Side-chain replacements in a nanobody against the ClpP protease subunit

The target is the bacterial ATP-dependent Clp protease proteolytic subunit.

Target sequence: MIIAQILFLQSEDPEKDINVYINTPGGSVTSGLAIYDTMQFVKPDIATYCVGQAASMGALLLAAGSKGKRFALPHARIMIHQPWGGVQGAAEDIHIQAREILRLRDKINELIAKHTNQPLEKVRKDTDRDYFMNAEEAKEYGVIDTVIYPKEEQK

Starting nanobody, numbered sequentially along the chain: EVQLVESGGGVVQPGGSLRLSCAASGFTISNADLYWYRQAAGIERELIASINLFGITNYVDSVKGRFTISRDNSENTMYLQMNSLRAEDTGLYYCTAEEPSELGEIFLGGDTYWGQGTLVTVSS

Modelled complex:
Amino acid sequence: MIIAQILFLQSEDPEKDINVYINTPGGSVTSGLAIYDTMQFVKPDIATYCVGQAASMGALLLAAGSKGKRFALPHARIMIHQPWGGVQGAAEDIHIQAREILRLRDKINELIAKHTNQPLEKVRKDTDRDYFMNAEEAKEYGVIDTVIYPKEEQK
Amino acid sequence: EVQLVESGGGVVQPGGSLRLSCAASGFTISNADLYWYRQAAGIERELIASINLFGITNYVDSVKGRFTISRDNSENTMYLQMNSLRAEDTGLYYCTAEEPSELGEIFLGGDTYWGQGTLVTVSS
């Protein structure tokens, strides 16, 4: 379990950076926020690396790495968007669930804005639909700090 | 069986240089985050240098600019080049390797392997 492993790594050496390598199309918002909270709580710096893709909650986790320690490989794909889903039930149940989804959307946009240093209104617009970035665009947006290029030197 | 074997320790004068080697067997170092620790007598072991699987390096302030961590994936060996050695650098030097474990679509540290240590003595 990711949370348990982060806490274990802290207990092993609280001064040692925790390297988190991300390759995900996204996932549950509540599970992602639990990982996010753990990353912000622990004493060690978190170095995040996008390897392949970081979409949805994965993009938030990537951006939530420690300042200066957020990376992506050159062909990485990063995507941000609002949470989405469906609800069914009695009219009042639908209303309750819709309020919760909207609340989560607002929270996620606030966190993305915080970690990218982008204006909240820009993030709201960008996440209204799927917003894809390559590694260099993600750096310019503020999701990552550095794109890792392999050596260009030939054998 | 995973093994890490340090070598290259010895006695050196202040200002001198040593290169430590950490030869790995039973796994491929290109798949691991690699670390050097040192332990002086009566002191807790301290992390002094790291290199992750993408080549990002970090150093504790006391060695920054003097020590260089590197890896040679073709020899399955990690190195620590130690220049401008000081008496305070005396200690037992360990290499470690940490293979990231897949936890769904996120990878982070799993099994950690340790060498037996190699002694570095800096004395006038």
């Amino acid at each position: 379990m990711i949370i348990a492993q982060i806490l274990f790594l802290q207990s092993e050496d609280p001064e040692k950076d925790i390297n988190v390598y991300i390759n995900t199309p996204g996932g549950s918002v509540t599970s992602g926020l639990a990982i996010y909270d753990t990353m912000q709580f622990v004493k060690p710096d978190i170095a995040t690396y996008c390897v392949g893709q970081a979409a949805s909650m994965g993009a938030l986790l990537l951006a939530a790495g420690s300042k200066g320690k957020r990376f992506a490989l050159p062909h990485a794909r990063i995507m941000i968007h609002q949470p989405w889903g469906g609800v069914q039930g009695a009219a009042e149940d639908i209303h309750i669930q819709a309020r919760e989804i909207l609340r989560l959307r607002d929270k996620i946009n606030e966190l993305i804005a915080k970690h990218t240093n982008q204006p909240l209104e820009k993030v709201r617009k960008d996440t209204d639909r799927d917003y894809f970035m390559n590694a260099e665009e993600a750096k310019e947006y503020g999701v990552i700090d550095t794109v890792i290029y392999p050596k260009e030197e030939q054998k | 069986e995973v093994q890490l074997v340090e070598s290259g320790g010895g006695v050196v004068q202040p200002g001198g240089s040593l290169r430590l080697s950490c030869a790995a067997s039973g796994f491929t170092i290109s798949n691991a985050d690699l670390y050097w620790y040192r332990q002086a007598a009566g002191i807790e072991r301290e992390l002094i240098a790291s290199i992750n699987l993408f080549g990002i390096t970090n150093y504790v302030d006391s060695v920054k600019g003097r020590f260089t961590i590197s890896r040679d994936n073709s020899e399955n060996t990690m190195y620590l080049q130690m220049n401008s050695l000081r008496a305070e650098d005396t200690g037992l030097y360990y290499c470690t390797a940490e293979e990231p474990s897949e936890l769904g679509e996120i990878f982070l540290g799993g099994d950690t392997y340790w060498g037996q240590g190699t002694l570095v003595t800096v004395s006038s």

All structures and binding effects here are computed rather than measured, and may be mistaken.

1. The first candidate carries Asp33Ser in CDR1, where the aspartate hydrogen-bonds to target Asn19 and Tyr21. Benchmarked against the running best, here the starting nanobody, it ranks far lower for predicted binding. Serine only grazes those residues. Binder Tyr35 picks up a hydrogen bond to Asn19, but binder Asn52 and Pro100 lose their hold on Tyr21, and binder Leu47 leaves target Lys16. The carboxylate probably helps seat the surrounding interface, and Asp33 stays.

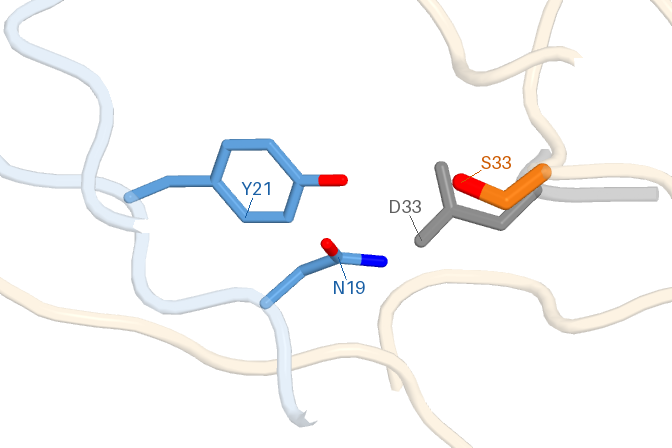
Asp33Ser beside target Asn19 and Tyr21, with the old side chain in gray, the new one in orange and target residues in blue. Dashes in these pictures mark polar contacts in a single prediction; the text follows the consensus of the predictions, so the two can differ.

2. Phe54His in CDR2 comes with Phe107Leu in CDR3. Phe54 lies against target Tyr21, Tyr49, Val51, Leu73 and Ile148, while Phe107 touches Tyr21 and pairs with its backbone. The predicted effect on binding is a severe impairment. The complex cannot be modelled reliably, so the new contacts are unknown. Histidine may be too polar for that hydrophobic patch, or leucine a poor substitute for a ring against tyrosine.

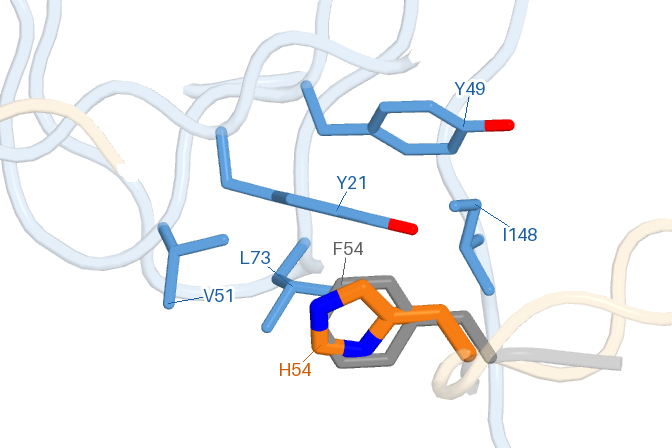
Phe54His with target Tyr21, Tyr49, Val51, Leu73 and Ile148.

3. Asp33Leu replaces the hydrogen-bond partner of target Asn19 and Tyr21, and Leu103Val shortens a CDR3 side chain resting on target Ile2 and Gln5. Computed affinity falls steeply relative to the running best, and no dependable binding geometry emerges. Leucine cannot make the aspartate's side-chain bonds, which fits the serine result, although Val103 may share the blame.

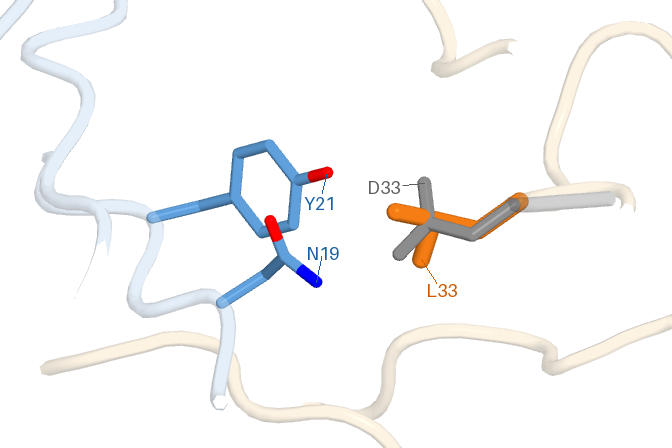
Asp33Leu with target Asn19 and Tyr21.

4. This candidate combines Ile56Thr in CDR2 with Thr112Val in CDR3. Ile56 sits against target Phe71 and Ile148, whereas Thr112 just brushes target Glu12. With these replacements, the target is expected to find the nanobody a looser partner. Thr56 only skims target Tyr49 and Ile148, and Val112 makes no lasting contact, though binder Asp33 gains packing against target Tyr21. A hydroxyl at the hydrophobic position 56 seems the likelier cause, but neither replacement is tested alone.

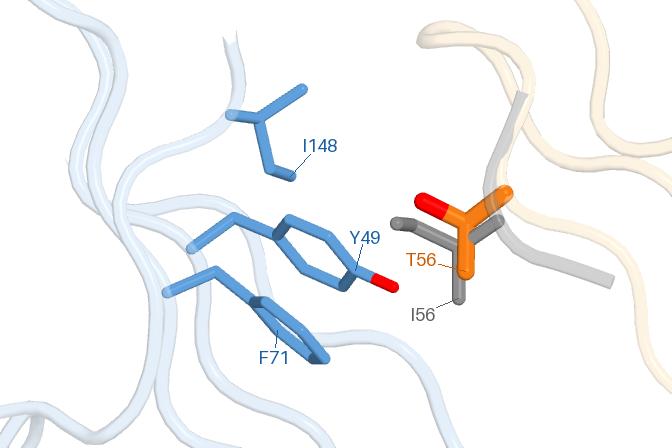
Ile56Thr with target Tyr49, Phe71 and Ile148.

5. Tyr35Trp in CDR1 and Glu98Ile in CDR3 alter the surroundings of target Lys16. Tyr35 leans on that lysine, and Glu98 forms a salt bridge with it while sitting near the like-charged target Glu12. With both applied, modelled binding is greatly reduced, and the nanobody's placement becomes uncertain. Losing the salt bridge may outweigh any relief of repulsion, and the larger indole may not fit.

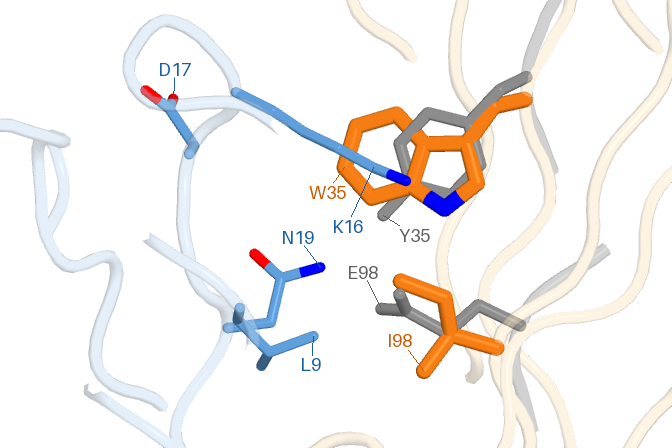
Tyr35Trp and Glu98Ile with target Leu9, Lys16, Asp17 and Asn19.

6. Asn52Arg replaces a CDR2 residue that hydrogen-bonds to target Tyr21 and Tyr49, and Glu98Lys reverses the charge near target Glu12 and Lys16. In the prediction, this candidate binds far less strongly than the running best. There is no trustworthy structure to inspect. Lysine could suit Glu12 but would presumably repel Lys16, and arginine may be too long for the space by the tyrosines.

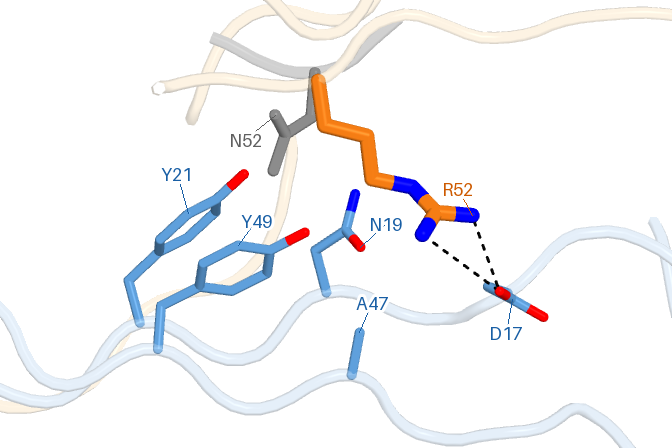
Asn52Arg with target Asp17, Asn19, Tyr21, Ala47 and Tyr49.

7. Gly109His adds a side chain in CDR3, where the glycine backbone hydrogen-bonds to target Gln5. Against the running best, the candidate ranks far lower for predicted binding, with no well-defined complex. The ring may lack room, or the loop may need a backbone conformation that glycine adopts most easily.

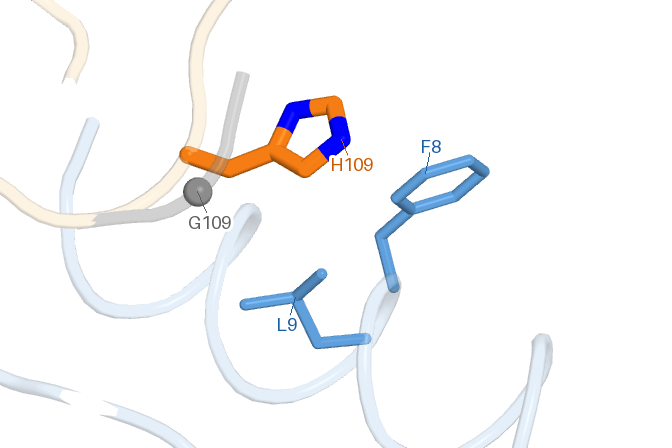
Gly109His with target Phe8 and Leu9.

8. Gly109Glu puts a flexible, acidic side chain at the same backbone contact with target Gln5. The computed verdict is a large impairment, and the binding mode is unresolved. Since such different side chains fare alike, space or loop geometry is a better explanation than charge.

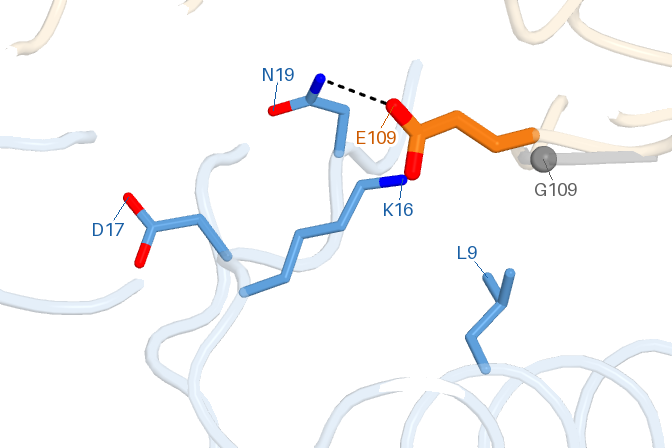
Gly109Glu with target Leu9, Lys16, Asp17 and Asn19.

9. Ile56Val trims the side chain touching target Phe71 and Ile148, and Phe107Trp enlarges the ring lying on target Tyr21. Predicted affinity increases relative to the running best. Val56 keeps the isoleucine's partners and adds target Tyr49. Trp107 preserves the packing and backbone bond with Tyr21 and extends to target Asn23. Valine is nearly threonine's shape, so the contrast with candidate 4 suggests that position 56 prefers nonpolar character, though the broader indole could account for the gain. Both replacements enter the running best.

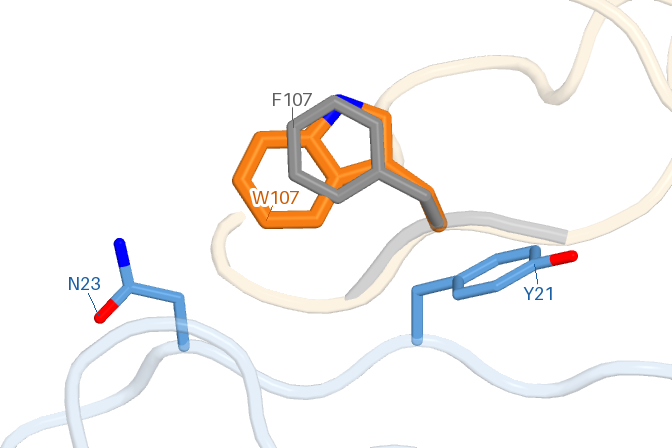
Phe107Trp with target Tyr21 and Asn23.

10. On that background, Asp33Pro is paired with Ile106Leu. Asp33 still bonds to target Asn19 and Tyr21, and Ile106 in CDR3 touches target Ile2. The target is expected to find this candidate a much looser partner, and no reliable arrangement is found for the pair. Proline removes the carboxylate and constrains the backbone. The earlier replacements of Asp33 make it the main suspect, without clearing Leu106.

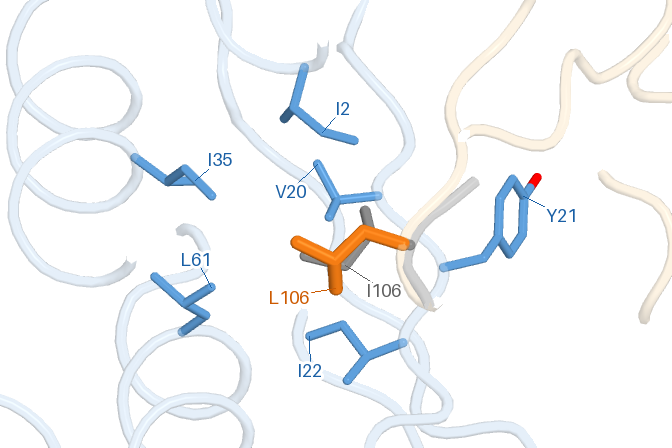
Ile106Leu with target Ile2, Val20, Tyr21, Ile22, Ile35 and Leu61.

11. Leu103Trp places a large aromatic group where leucine meets Ile2 and Gln5 on the target's N-terminal helix. With it applied, predicted binding is roughly maintained. Tryptophan makes no persistent target contact, while binder Leu108 gains packing against Ile2. That may compensate, or the leucine's contacts may simply contribute little. The running best keeps Leu103.

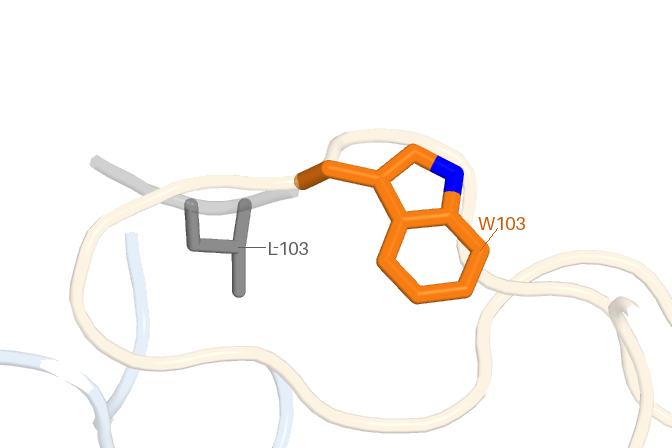
Leu103Trp, with the old binder laid onto the new pose and no target residue near enough to draw.

12. Tyr35Glu and Phe54Asn remove the rings that rest, respectively, on target Lys16 and on the target patch of Tyr21, Val51, Leu73 and Ile148. This candidate is predicted to bind much less strongly than the running best, and its contacts cannot be assigned with confidence. Glutamate could in principle pair with the lysine, but a small amide would cover the hydrophobic patch poorly. That reading agrees with candidate 2, though neither isolates position 54.

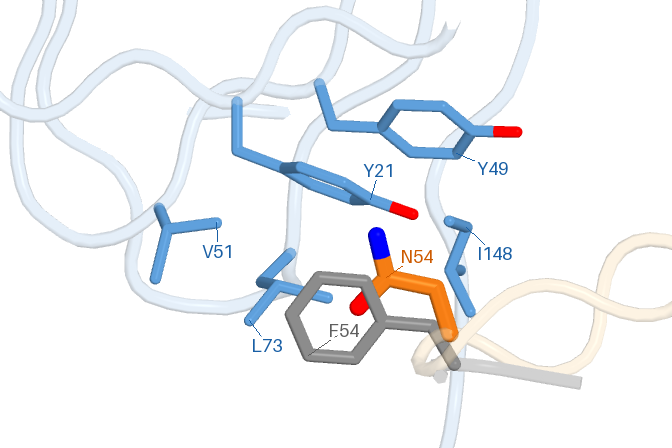
Phe54Asn, with the variant laid onto the earlier design's pose, beside target Tyr21, Tyr49, Val51, Leu73 and Ile148.

13. Glu105Asp shortens a CDR3 residue that pairs with the backbone of target Asn23, hydrogen-bonds to target Thr24, and lies against Thr24 and the neighbouring Pro25. Compared with the running best, it ranks higher for computed binding. Aspartate retains the hydrogen bonds and the Thr24 packing but gives up Pro25, and binder Val56 loses target Tyr49. These contacts do not explain the gain; perhaps the shorter side chain costs less to immobilize. Asp105 is carried forward.

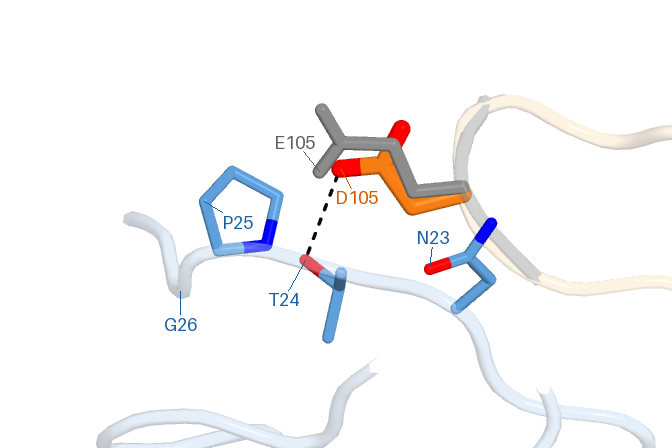
Glu105Asp with target Asn23, Thr24, Pro25 and Gly26.

14. Asn52His changes the hydrogen-bond partner of target Tyr21 and Tyr49, and Trp107Tyr shrinks the ring spanning target Tyr21 and Asn23. The prediction is a major impairment. His52 still touches Tyr49 but bonds to target Asn19 instead of the tyrosines, and binder Tyr35 also bonds to Asn19. Tyr107 holds Tyr21 but no longer reaches Asn23. Either the rearranged polar network or the smaller ring could be responsible.

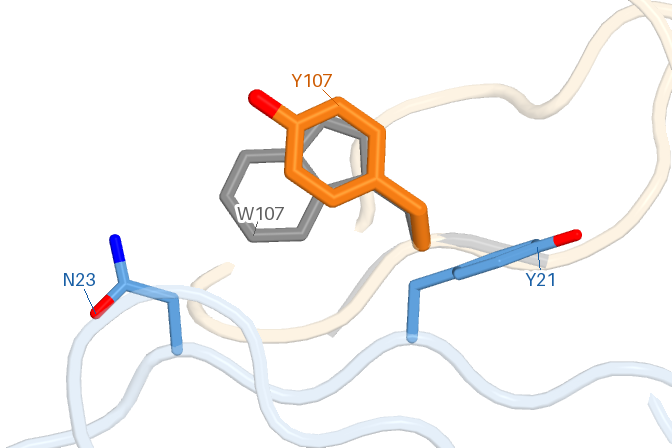
Trp107Tyr with target Tyr21 and Asn23.

15. Asn52Ser puts a smaller polar group beside target Tyr21 and Tyr49, and Leu103Phe replaces the leucine on target Ile2 and Gln5. Modelled affinity rises relative to the running best. Ser52 bonds only to Tyr49, while the backbone of binder Leu53 now bonds to Tyr21. Phe103 keeps the leucine's partners and adds target Met1. Binder Asp33 also packs against target Asn19, and binder Val56 regains Tyr49. Serine may let CDR2 settle closer, and phenylalanine may fit where tryptophan does not, but their contributions cannot be separated. Both are kept.

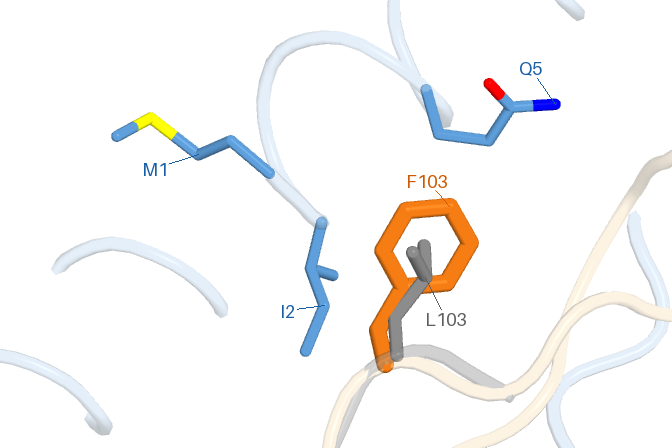
Leu103Phe with target Met1, Ile2 and Gln5.

The best design overall is candidate 15, carrying Asn52Ser, Ile56Val, Leu103Phe, Glu105Asp and Phe107Trp. It is predicted to bind far better than the starting nanobody, and its interface is modelled with confidence.

Final sequence: EVQLVESGGGVVQPGGSLRLSCAASGFTISNADLYWYRQAAGIERELIASISLFGVTNYVDSVKGRFTISRDNSENTMYLQMNSLRAEDTGLYYCTAEEPSEFGDIWLGGDTYWGQGTLVTVSS

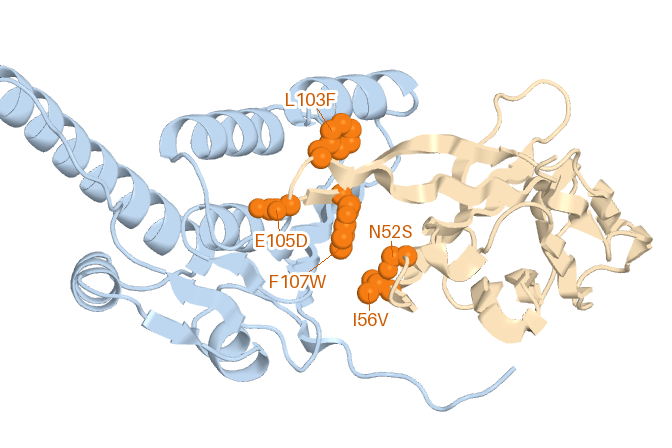
The whole final complex, with the target in pale blue, the binder in pale orange and the side chains that differ from the start as orange spheres.

The predictions favor a binder built around target Tyr21 and the strand that carries it. Binder Asp33 supplies hydrogen bonds to that tyrosine and target Asn19, while CDR3 pairs with the strand's backbone through positions 105 and 107. Aspartate is preferred to glutamate at 105, the only gain traced to a single replacement. Tryptophan at 107 accompanies better predicted binding, although its contact with target Asn23 does not persist in the final model.

In CDR2, the favored combination is a small polar residue at 52, phenylalanine at 54 and a nonpolar residue at 56, covering the target surface around Tyr49 and Ile148. Hydrophobic binder residues Phe103, Ile106 and Leu108 meet the target's N-terminal helix, and binder Tyr35, Leu47 and Glu98 hold target Lys16.

The predictions argue most directly against replacing binder Asp33 or Gly109. On the weaker evidence of paired replacements, they also discourage polar residues at 54 or 56, bulky ones at 52, and giving up the Glu98 salt bridge.